Editing a minibinder against an LppA-like lipoprotein

The target was an LppA-like lipoprotein, or possibly one domain of it, from the bacterial family Thermomonosporaceae. Its binding site lay across several β-strands and adjoining loops, where arginines, histidines and a lysine were interspersed with nonpolar side chains.

Target sequence: MKVTRICALVLALGSGCAHGMTLPEAADRLESDSRGVLAEGARRLGAPGARPRIVFNDRHPCGGGRSRRLLRGTVPLRHGPDPRVDLDNATDVTIGLARARGYRLERPPAITRKFRTFTMAREGSIVRMVVQLHGGHHSSMRIDASTVCLPGA

Starting minibinder, 88 residues: MDNNYKLLIDSYKDPDDGIPYINIIFLDENGPSALFALEGYELISHKPYSIGDIYYFDFLLKKGDKRYRFSFSYDRKTKEFRSELEEI

Folding the sequences together gives this model.
Amino acid sequence: MKVTRICALVLALGSGCAHGMTLPEAADRLESDSRGVLAEGARRLGAPGARPRIVFNDRHPCGGGRSRRLLRGTVPLRHGPDPRVDLDNATDVTIGLARARGYRLERPPAITRKFRTFTMAREGSIVRMVVQLHGGHHSSMRIDASTVCLPGA
Amino acid sequence: MDNNYKLLIDSYKDPDDGIPYINIIFLDENGPSALFALEGYELISHKPYSIGDIYYFDFLLKKGDKRYRFSFSYDRKTKEFRSELEEI
Repeated sequence: MKVTRICALVLALGSGCAHGMTLPEAADRLESDSRGVLAEGARRLGAPGARPRIVFNDRHPCGGGRSRRLLRGTVPLRHGPDPRVDLDNATDVTIGLARARGYRLERPPAITRKFRTFTMAREGSIVRMVVQLHGGHHSSMRIDASTVCLPGA
Repeated sequence: MDNNYKLLIDSYKDPDDGIPYINIIFLDENGPSALFALEGYELISHKPYSIGDIYYFDFLLKKGDKRYRFSFSYDRKTKEFRSELEEI
């Protein structure tokens, strides 16, 4: 077992990378990831003709000269006769889409017969997404994504 | 209330069956840190306040002829949440 890496020095240099991202860079990541999940969600789960809609994508102050980016996006989803089947499938697919982009499930989904909600966090935790899935004849996916609070740009 | 914290509230009725829903996302400086989903309740009002290091959020709710208070608290030091729902 040998792990004698020059990484002892590199670890000191690399330890800040997860938190060295600027707000514009984090916001770009948030937007790219959110649009990707919504677009692929529309393709795999969407109602006929469904397209993602960005409801807002705005900078919000955090105090202390810091800000965050908040994005909300939606996709109309297809539905069948059983909302639970639809929601279970949509949950699995959406988690997979976020995982492909470096996110992990932070908590088990909250579940009712017609609703699912859960949080996905990117490694390094610079972006979190709250996914909300509603079933029934007006099935939908909604994503509320936020960066951490960072020095403003 | 400190700008590091943010509350996103949605209140709506399911168009299929009319059942009301309230979804609450609480954000700390690192993003969403608590989610609350209330099925069957209509939101009448909400009021934030703080005592020491603890933020409190009271929601006045309605279900039929009955009124309810949903409250949760966030301790800024320990990062702990507490919540409770009671008829009033």

Every structure and every effect on binding described here came from computation, not experiment. A script chose the edits and applied them to the best design so far, against which each round was judged. Edited residues always belonged to the binder.

The first round put serine in place of Asn4, a loop residue that hydrogen-bonded to target Arg66 and, through its backbone, to Arg68. The variant scored about level with the starting design and was not kept. Serine retained the backbone bond and exchanged the Arg66 bond for one to the backbone of target Cys62, probably an even trade.

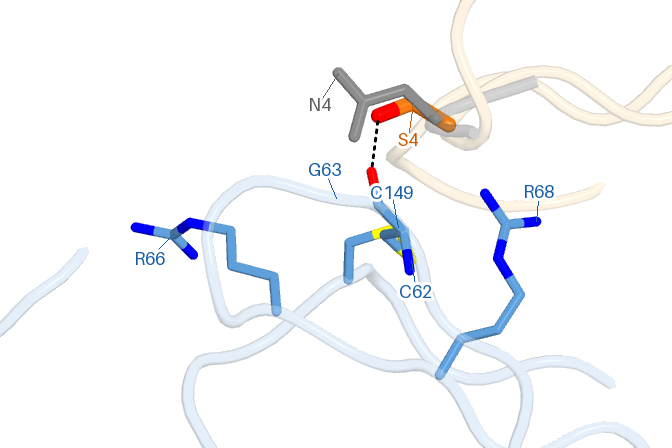
Serine (new side chain, orange) in place of Asn4 (old, gray), with target Cys62, Arg66 and Arg68 in blue. Throughout, dashed lines are the polar contacts of just the one model drawn; the discussion ignores those that don't recur across predictions.

Round 2 put aspartate in place of Asn30, a loop residue whose backbone hydrogen-bonded to target Arg128. It came out behind in the prediction. That bond survived, but the added charge formed no salt bridge, and binder Asn4 lost its backbone bond to target Arg68. The carboxylate may have given up water without gaining a partner.

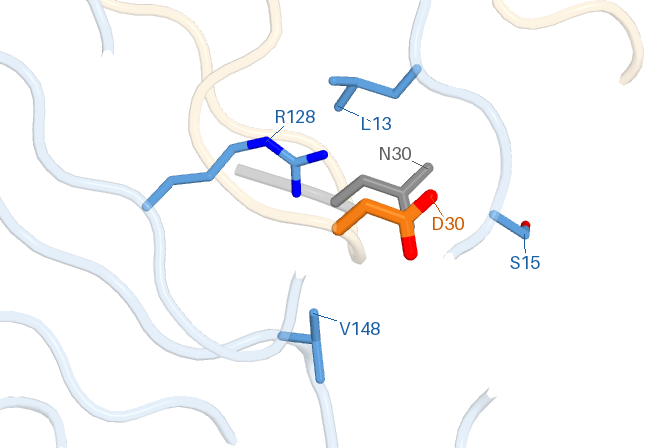
Aspartate in place of Asn30, with target Arg128 and Val148.

Round 3 combined glutamate in place of Asn3 with arginine in place of Pro32. Both sat in loops, Asn3 against target Cys62 and Pro32 against target Arg128 and Val130. The pair was predicted to destabilize the complex. Each new side chain only grazed the target, so lost packing at either position could have been responsible.

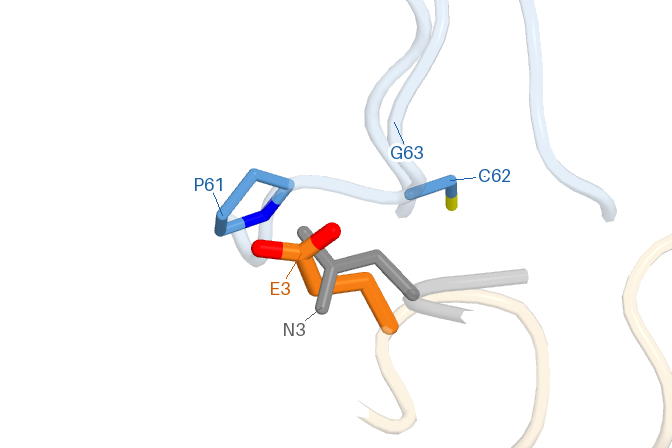
Glutamate in place of Asn3, with target Pro61, Cys62 and Gly63.

Round 4 tried proline in place of Asn3, beside target Cys62, and phenylalanine in place of Asn23, which rested on target Phe115 from the binder's second strand. The variant scored above the starting design, and both edits were carried forward. Proline kept the Cys62 contact, while phenylalanine reached both Phe115 and target His134, although binder Tyr12 lost a hydrogen bond to that histidine. A ring plausibly suited these aromatic neighbors better than an amide did, but proline may also have helped by stiffening its loop.

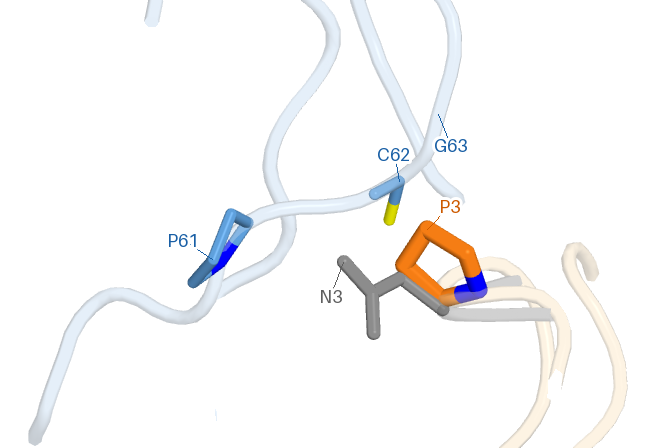
Proline in place of Asn3, with target Pro61, Cys62 and Gly63.

Round 5 put aspartate in place of Pro32, which lay against target Arg128 and Val130, and phenylalanine in place of Glu39, a third-strand residue salt-bridged to target Arg113. The result scored far below the best design so far. Aspartate paired with Arg128, and phenylalanine met target Thr112 and Phe115, but the proline's packing was gone, and Arg113 lost its bridges to both Glu39 and binder Asp17. The new contacts apparently could not repay those losses.

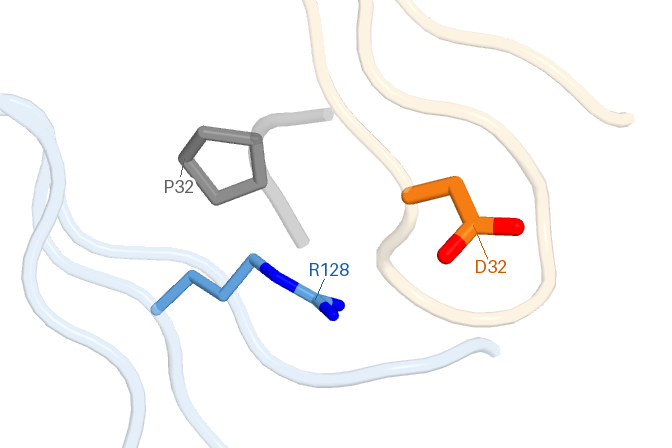
Aspartate in place of Pro32 near target Arg128, with the old binder overlaid on the new pose.

Round 6 introduced isoleucine in place of Asp16 and asparagine in place of Leu27. From its loop, Asp16 formed a salt bridge with target Lys114 and hydrogen bonds with target His137, while second-strand Leu27 brushed target Arg68, Leu70 and Ser146. These edits were predicted to destabilize the complex severely. The binder could no longer be placed reliably, so no new contacts could be read. Isoleucine's inability to continue the aspartate's polar bonds was a likely cause, though not an isolated one.

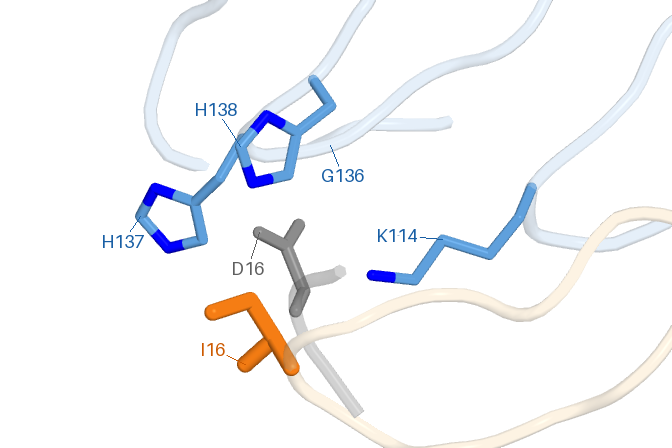
Isoleucine in place of Asp16, with target Lys114, His137 and His138.

Round 7 edited the first strand, with glycine in place of Lys6, which leaned on target His60 and Leu70, and arginine in place of Tyr12, which touched target His134. The variant came out behind in the prediction. Glycine made no lasting contact, and the new arginine lay close to target Arg142. Lost packing, a floppier strand and repulsion between positive charges could each have contributed.

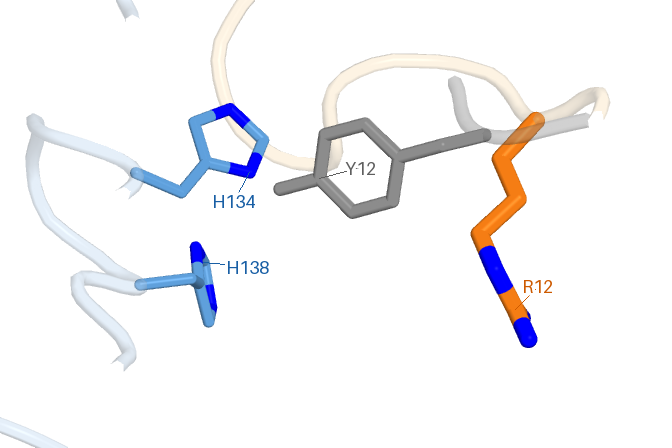
Arginine in place of Tyr12, with target His134 and His138.

Round 8 changed two loops, with glutamate in place of Pro15 and tyrosine in place of Glu29. Pro15 rested on target His138, while Glu29 paired with target Arg66 and lay against target Cys149, their backbones hydrogen-bonded. The design scored far below the best so far and yielded no trustworthy arrangement of the complex. Removing proline may have loosened the loop carrying binder Asp16, or the bulky tyrosine may have fitted poorly.

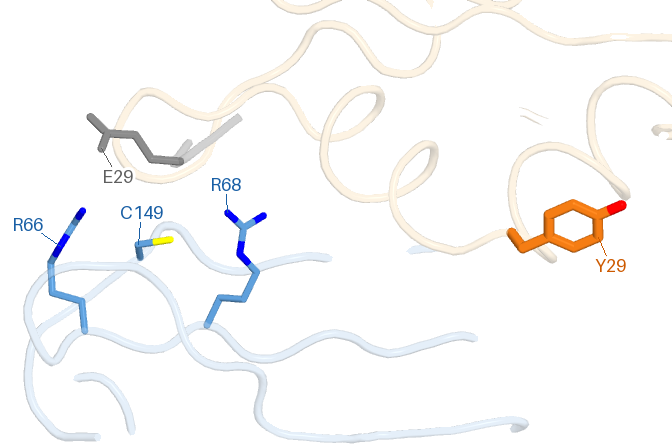
Tyrosine in place of Glu29, overlaid on the earlier pose, with target Arg66, Arg68 and Cys149.

Round 9 put arginine in place of Leu8, which grazed target Asp144 from the first strand, and histidine in place of Asp16, the partner of target Lys114 and His137. It came out far behind in the prediction, with the binder's position unresolved. As in round 6, losing the aspartate was a plausible cause, though adding positive charge opposite an arginine-rich surface may also have hurt.

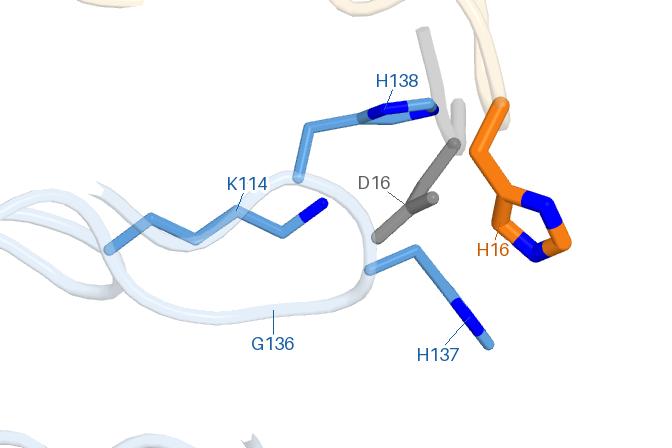
Histidine in place of Asp16, with target Lys114, His137 and His138.

Round 10 tried lysine in place of Arg76, a loop residue with no persistent target contact. Predicted stability was essentially unchanged, and the edit was not kept. Lysine also stayed clear of the target and preserved the charge, which probably explained the indifference.

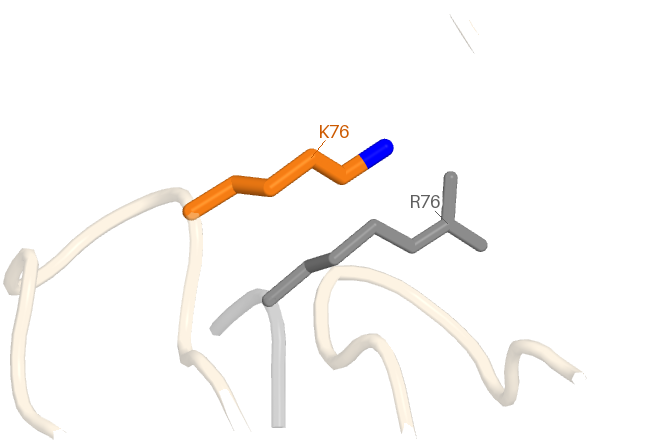
Lysine in place of Arg76, with no target residue near enough to draw.

Round 11 put proline in place of Lys6, which touched target His60 and Leu70, and leucine in place of Pro32, which touched target Arg128 and Val130. The pair was predicted to destabilize the complex greatly. The binder shifted, both new residues made only glancing contact, and binder Asn4 lost its hydrogen bonds to target Gly63, Arg66 and Arg68. Proline lacks the backbone NH used in strand pairing and may have distorted the first strand, while its removal from position 32 may have reshaped that loop.

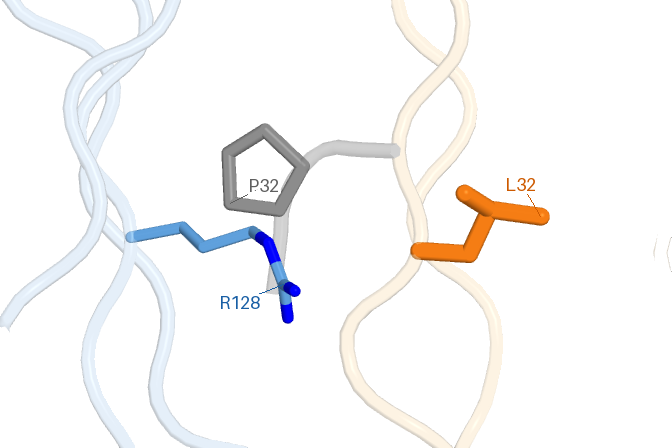
Leucine in place of Pro32 near target Arg128, with the old binder overlaid on the new pose.

Round 12 put valine in place of Ala37, a third-strand residue lying against target Phe115. This edit was predicted to stabilize the complex and was carried forward. Valine itself only brushed target Ala110, Thr112 and Thr117. However, binder Tyr12 gained contact with Phe115 and regained its bond to target His134, and binder Tyr21 reached Thr112. The benefit may therefore have been indirect, with a β-branched residue steadying the strand and settling the surrounding sheet.

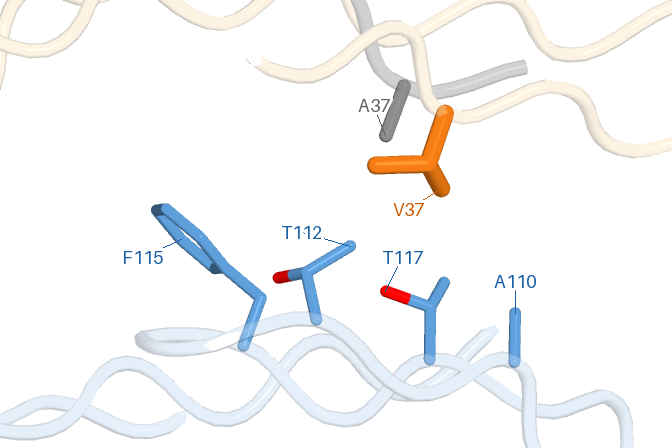
Valine in place of Ala37, with target Ala110, Thr112, Phe115 and Thr117.

Round 13 combined aspartate in place of Tyr12 with glutamine in place of Glu29. The tyrosine touched target Phe115 and His134 and hydrogen-bonded to the latter. The glutamate still held target Cys149 but by now lacked its salt bridge. The variant came out ahead in the prediction, and both edits were kept. Glutamine preserved the Cys149 contacts, whereas aspartate found no steady partner. Binder Tyr21 now lay against His134, and binder Asp16 moved one hydrogen bond from target His137 to His138. These contacts did not clearly explain the gain, although negative charge near target Arg142 may have helped, consistent with round 7.

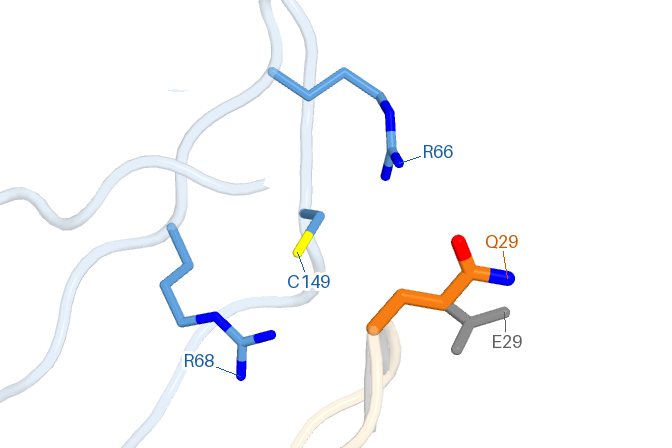
Glutamine in place of Glu29, with target Arg66, Arg68 and Cys149.

Round 14 put methionine in place of Leu27, then resting on target Arg68, and isoleucine in place of Val37, then resting on target Thr117. The variant scored about even with the best design so far, and neither edit was kept. Methionine reached target Leu70 and Ser146, and isoleucine met target Phe115. Binder Phe23 left that ring for target Thr117 and Val130, and binder Glu39 lost its bonds to target Arg113. Gains and losses seemed to cancel.

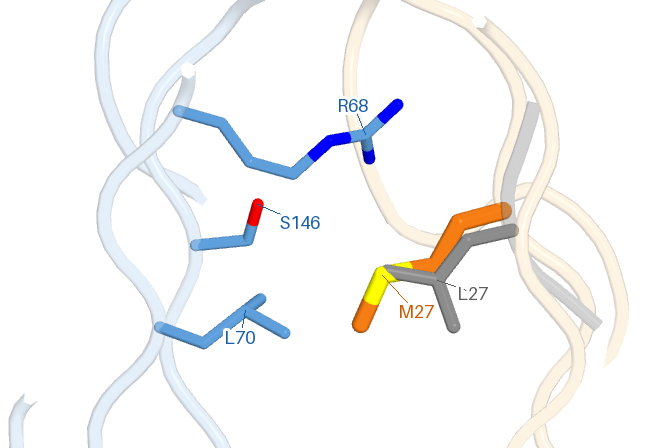
Methionine in place of Leu27, with target Arg68, Leu70 and Ser146.

Round 15 tried tyrosine in place of Gly31, a loop residue that skimmed target Arg68 and Ser146, and leucine in place of Val37, next to target Thr117. It scored far below the best design so far, and no dependable binding position emerged. The loop may have had no room for a ring, or leucine, which lacks the β-branch of valine and isoleucine, may have projected its bulk awkwardly.

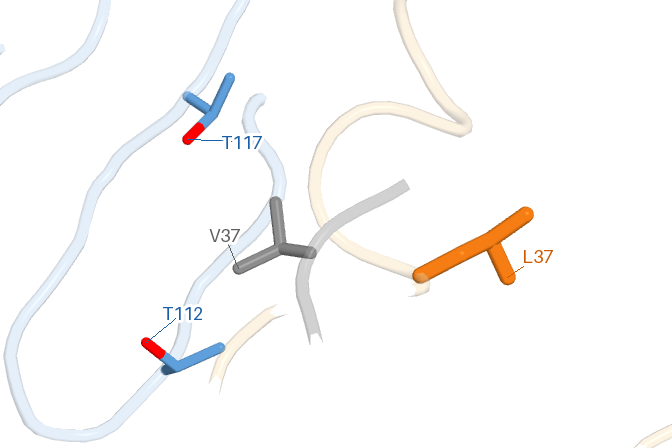
Leucine in place of Val37, overlaid on the earlier pose, with target Thr112 and Thr117.

Round 16 put glutamine in place of Asn30, whose backbone bonded to target Arg128, and threonine in place of Ser33, which lightly touched target Arg107 from the third strand. Together they were predicted to destabilize the complex sharply. The modelled placement was too uncertain for contacts to explain why. Each edit added just one carbon, which suggested that this stretch had tight geometric requirements.

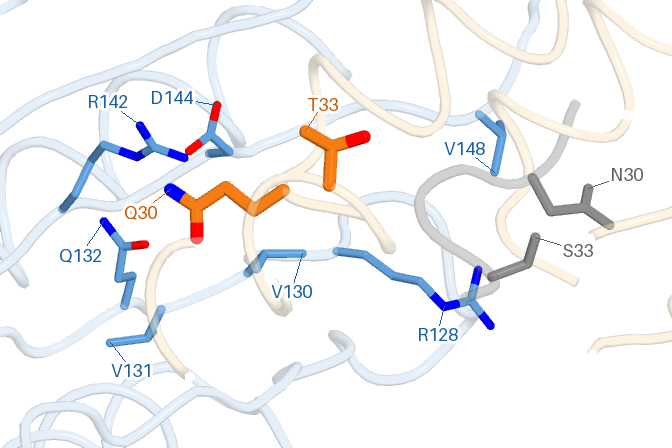
Glutamine in place of Asn30 and threonine in place of Ser33, overlaid on the earlier pose, with target Arg128, Val130 and Val148.

Round 17 put leucine in place of Phe23, which now lay against target Phe115 and Gln132. The two designs came out about level in the prediction, and phenylalanine stayed. Leucine kept both contacts, while binder Leu35 and Val37 gained packing nearby. The position therefore seemed to accept nonpolar bulk without needing an aromatic ring.

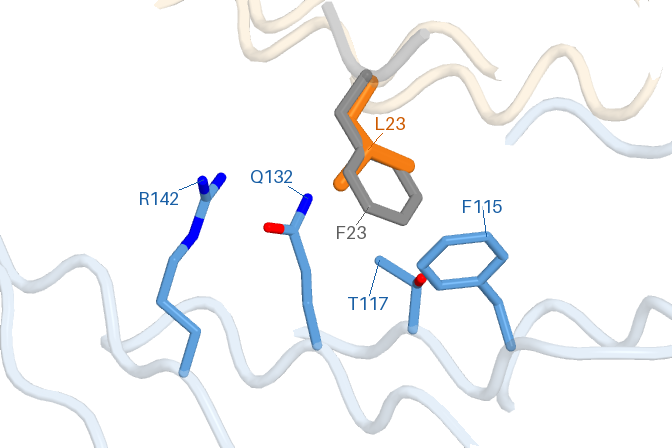
Leucine in place of Phe23, with target Phe115, Thr117, Gln132 and Arg142.

The best design overall was that of round 13, carrying Pro3, Asp12, Phe23, Gln29 and Val37. It came out far ahead of the starting design in the prediction, and its interface was modelled with confidence.

Final sequence: MDPNYKLLIDSDKDPDDGIPYIFIIFLDQNGPSALFVLEGYELISHKPYSIGDIYYFDFLLKKGDKRYRFSFSYDRKTKEFRSELEEI

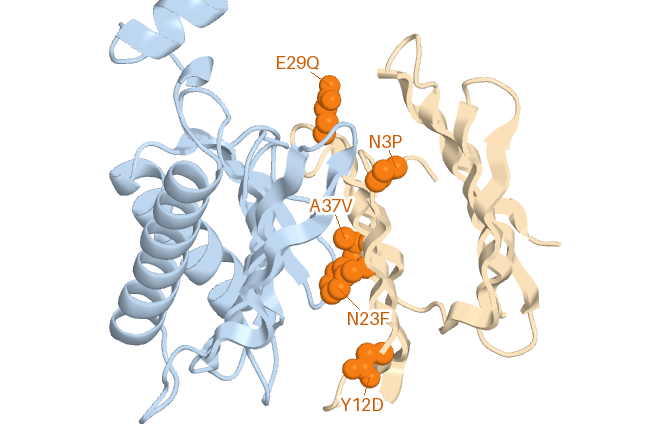
The final complex, with the target pale blue, the binder pale orange and side chains that differ from the start as orange spheres.

Taken together, the predictions favored a nonpolar center on the binder's sheet. Tyr21, Phe23, Ile25, Leu35 and Val37 covered the area around target Phe115, Thr117 and Val130. Valine at 37 was the only improvement isolated by a single edit, and leucine served about as well as phenylalanine at 23. Around this center they favored acidic side chains facing basic ones, with binder Asp10 meeting target Arg72 and Arg142, binder Asp14 and Asp16 meeting target Lys114, and binder Asp17 and Glu39 meeting target Arg113. Several of these positions were never edited, so their roles rested on modelled contacts alone.

The predictions also favored preserving the loops that presented backbone hydrogen bonds from binder positions 4, 28, 29 and 30 to target Arg68, Cys149 and Arg128. They disfavored aspartate at 30 and, on evidence from paired edits only, replacing Asp16 or Pro32, enlarging residues 30 to 33, putting glycine or proline at 6, and turning new arginines toward this already positive surface.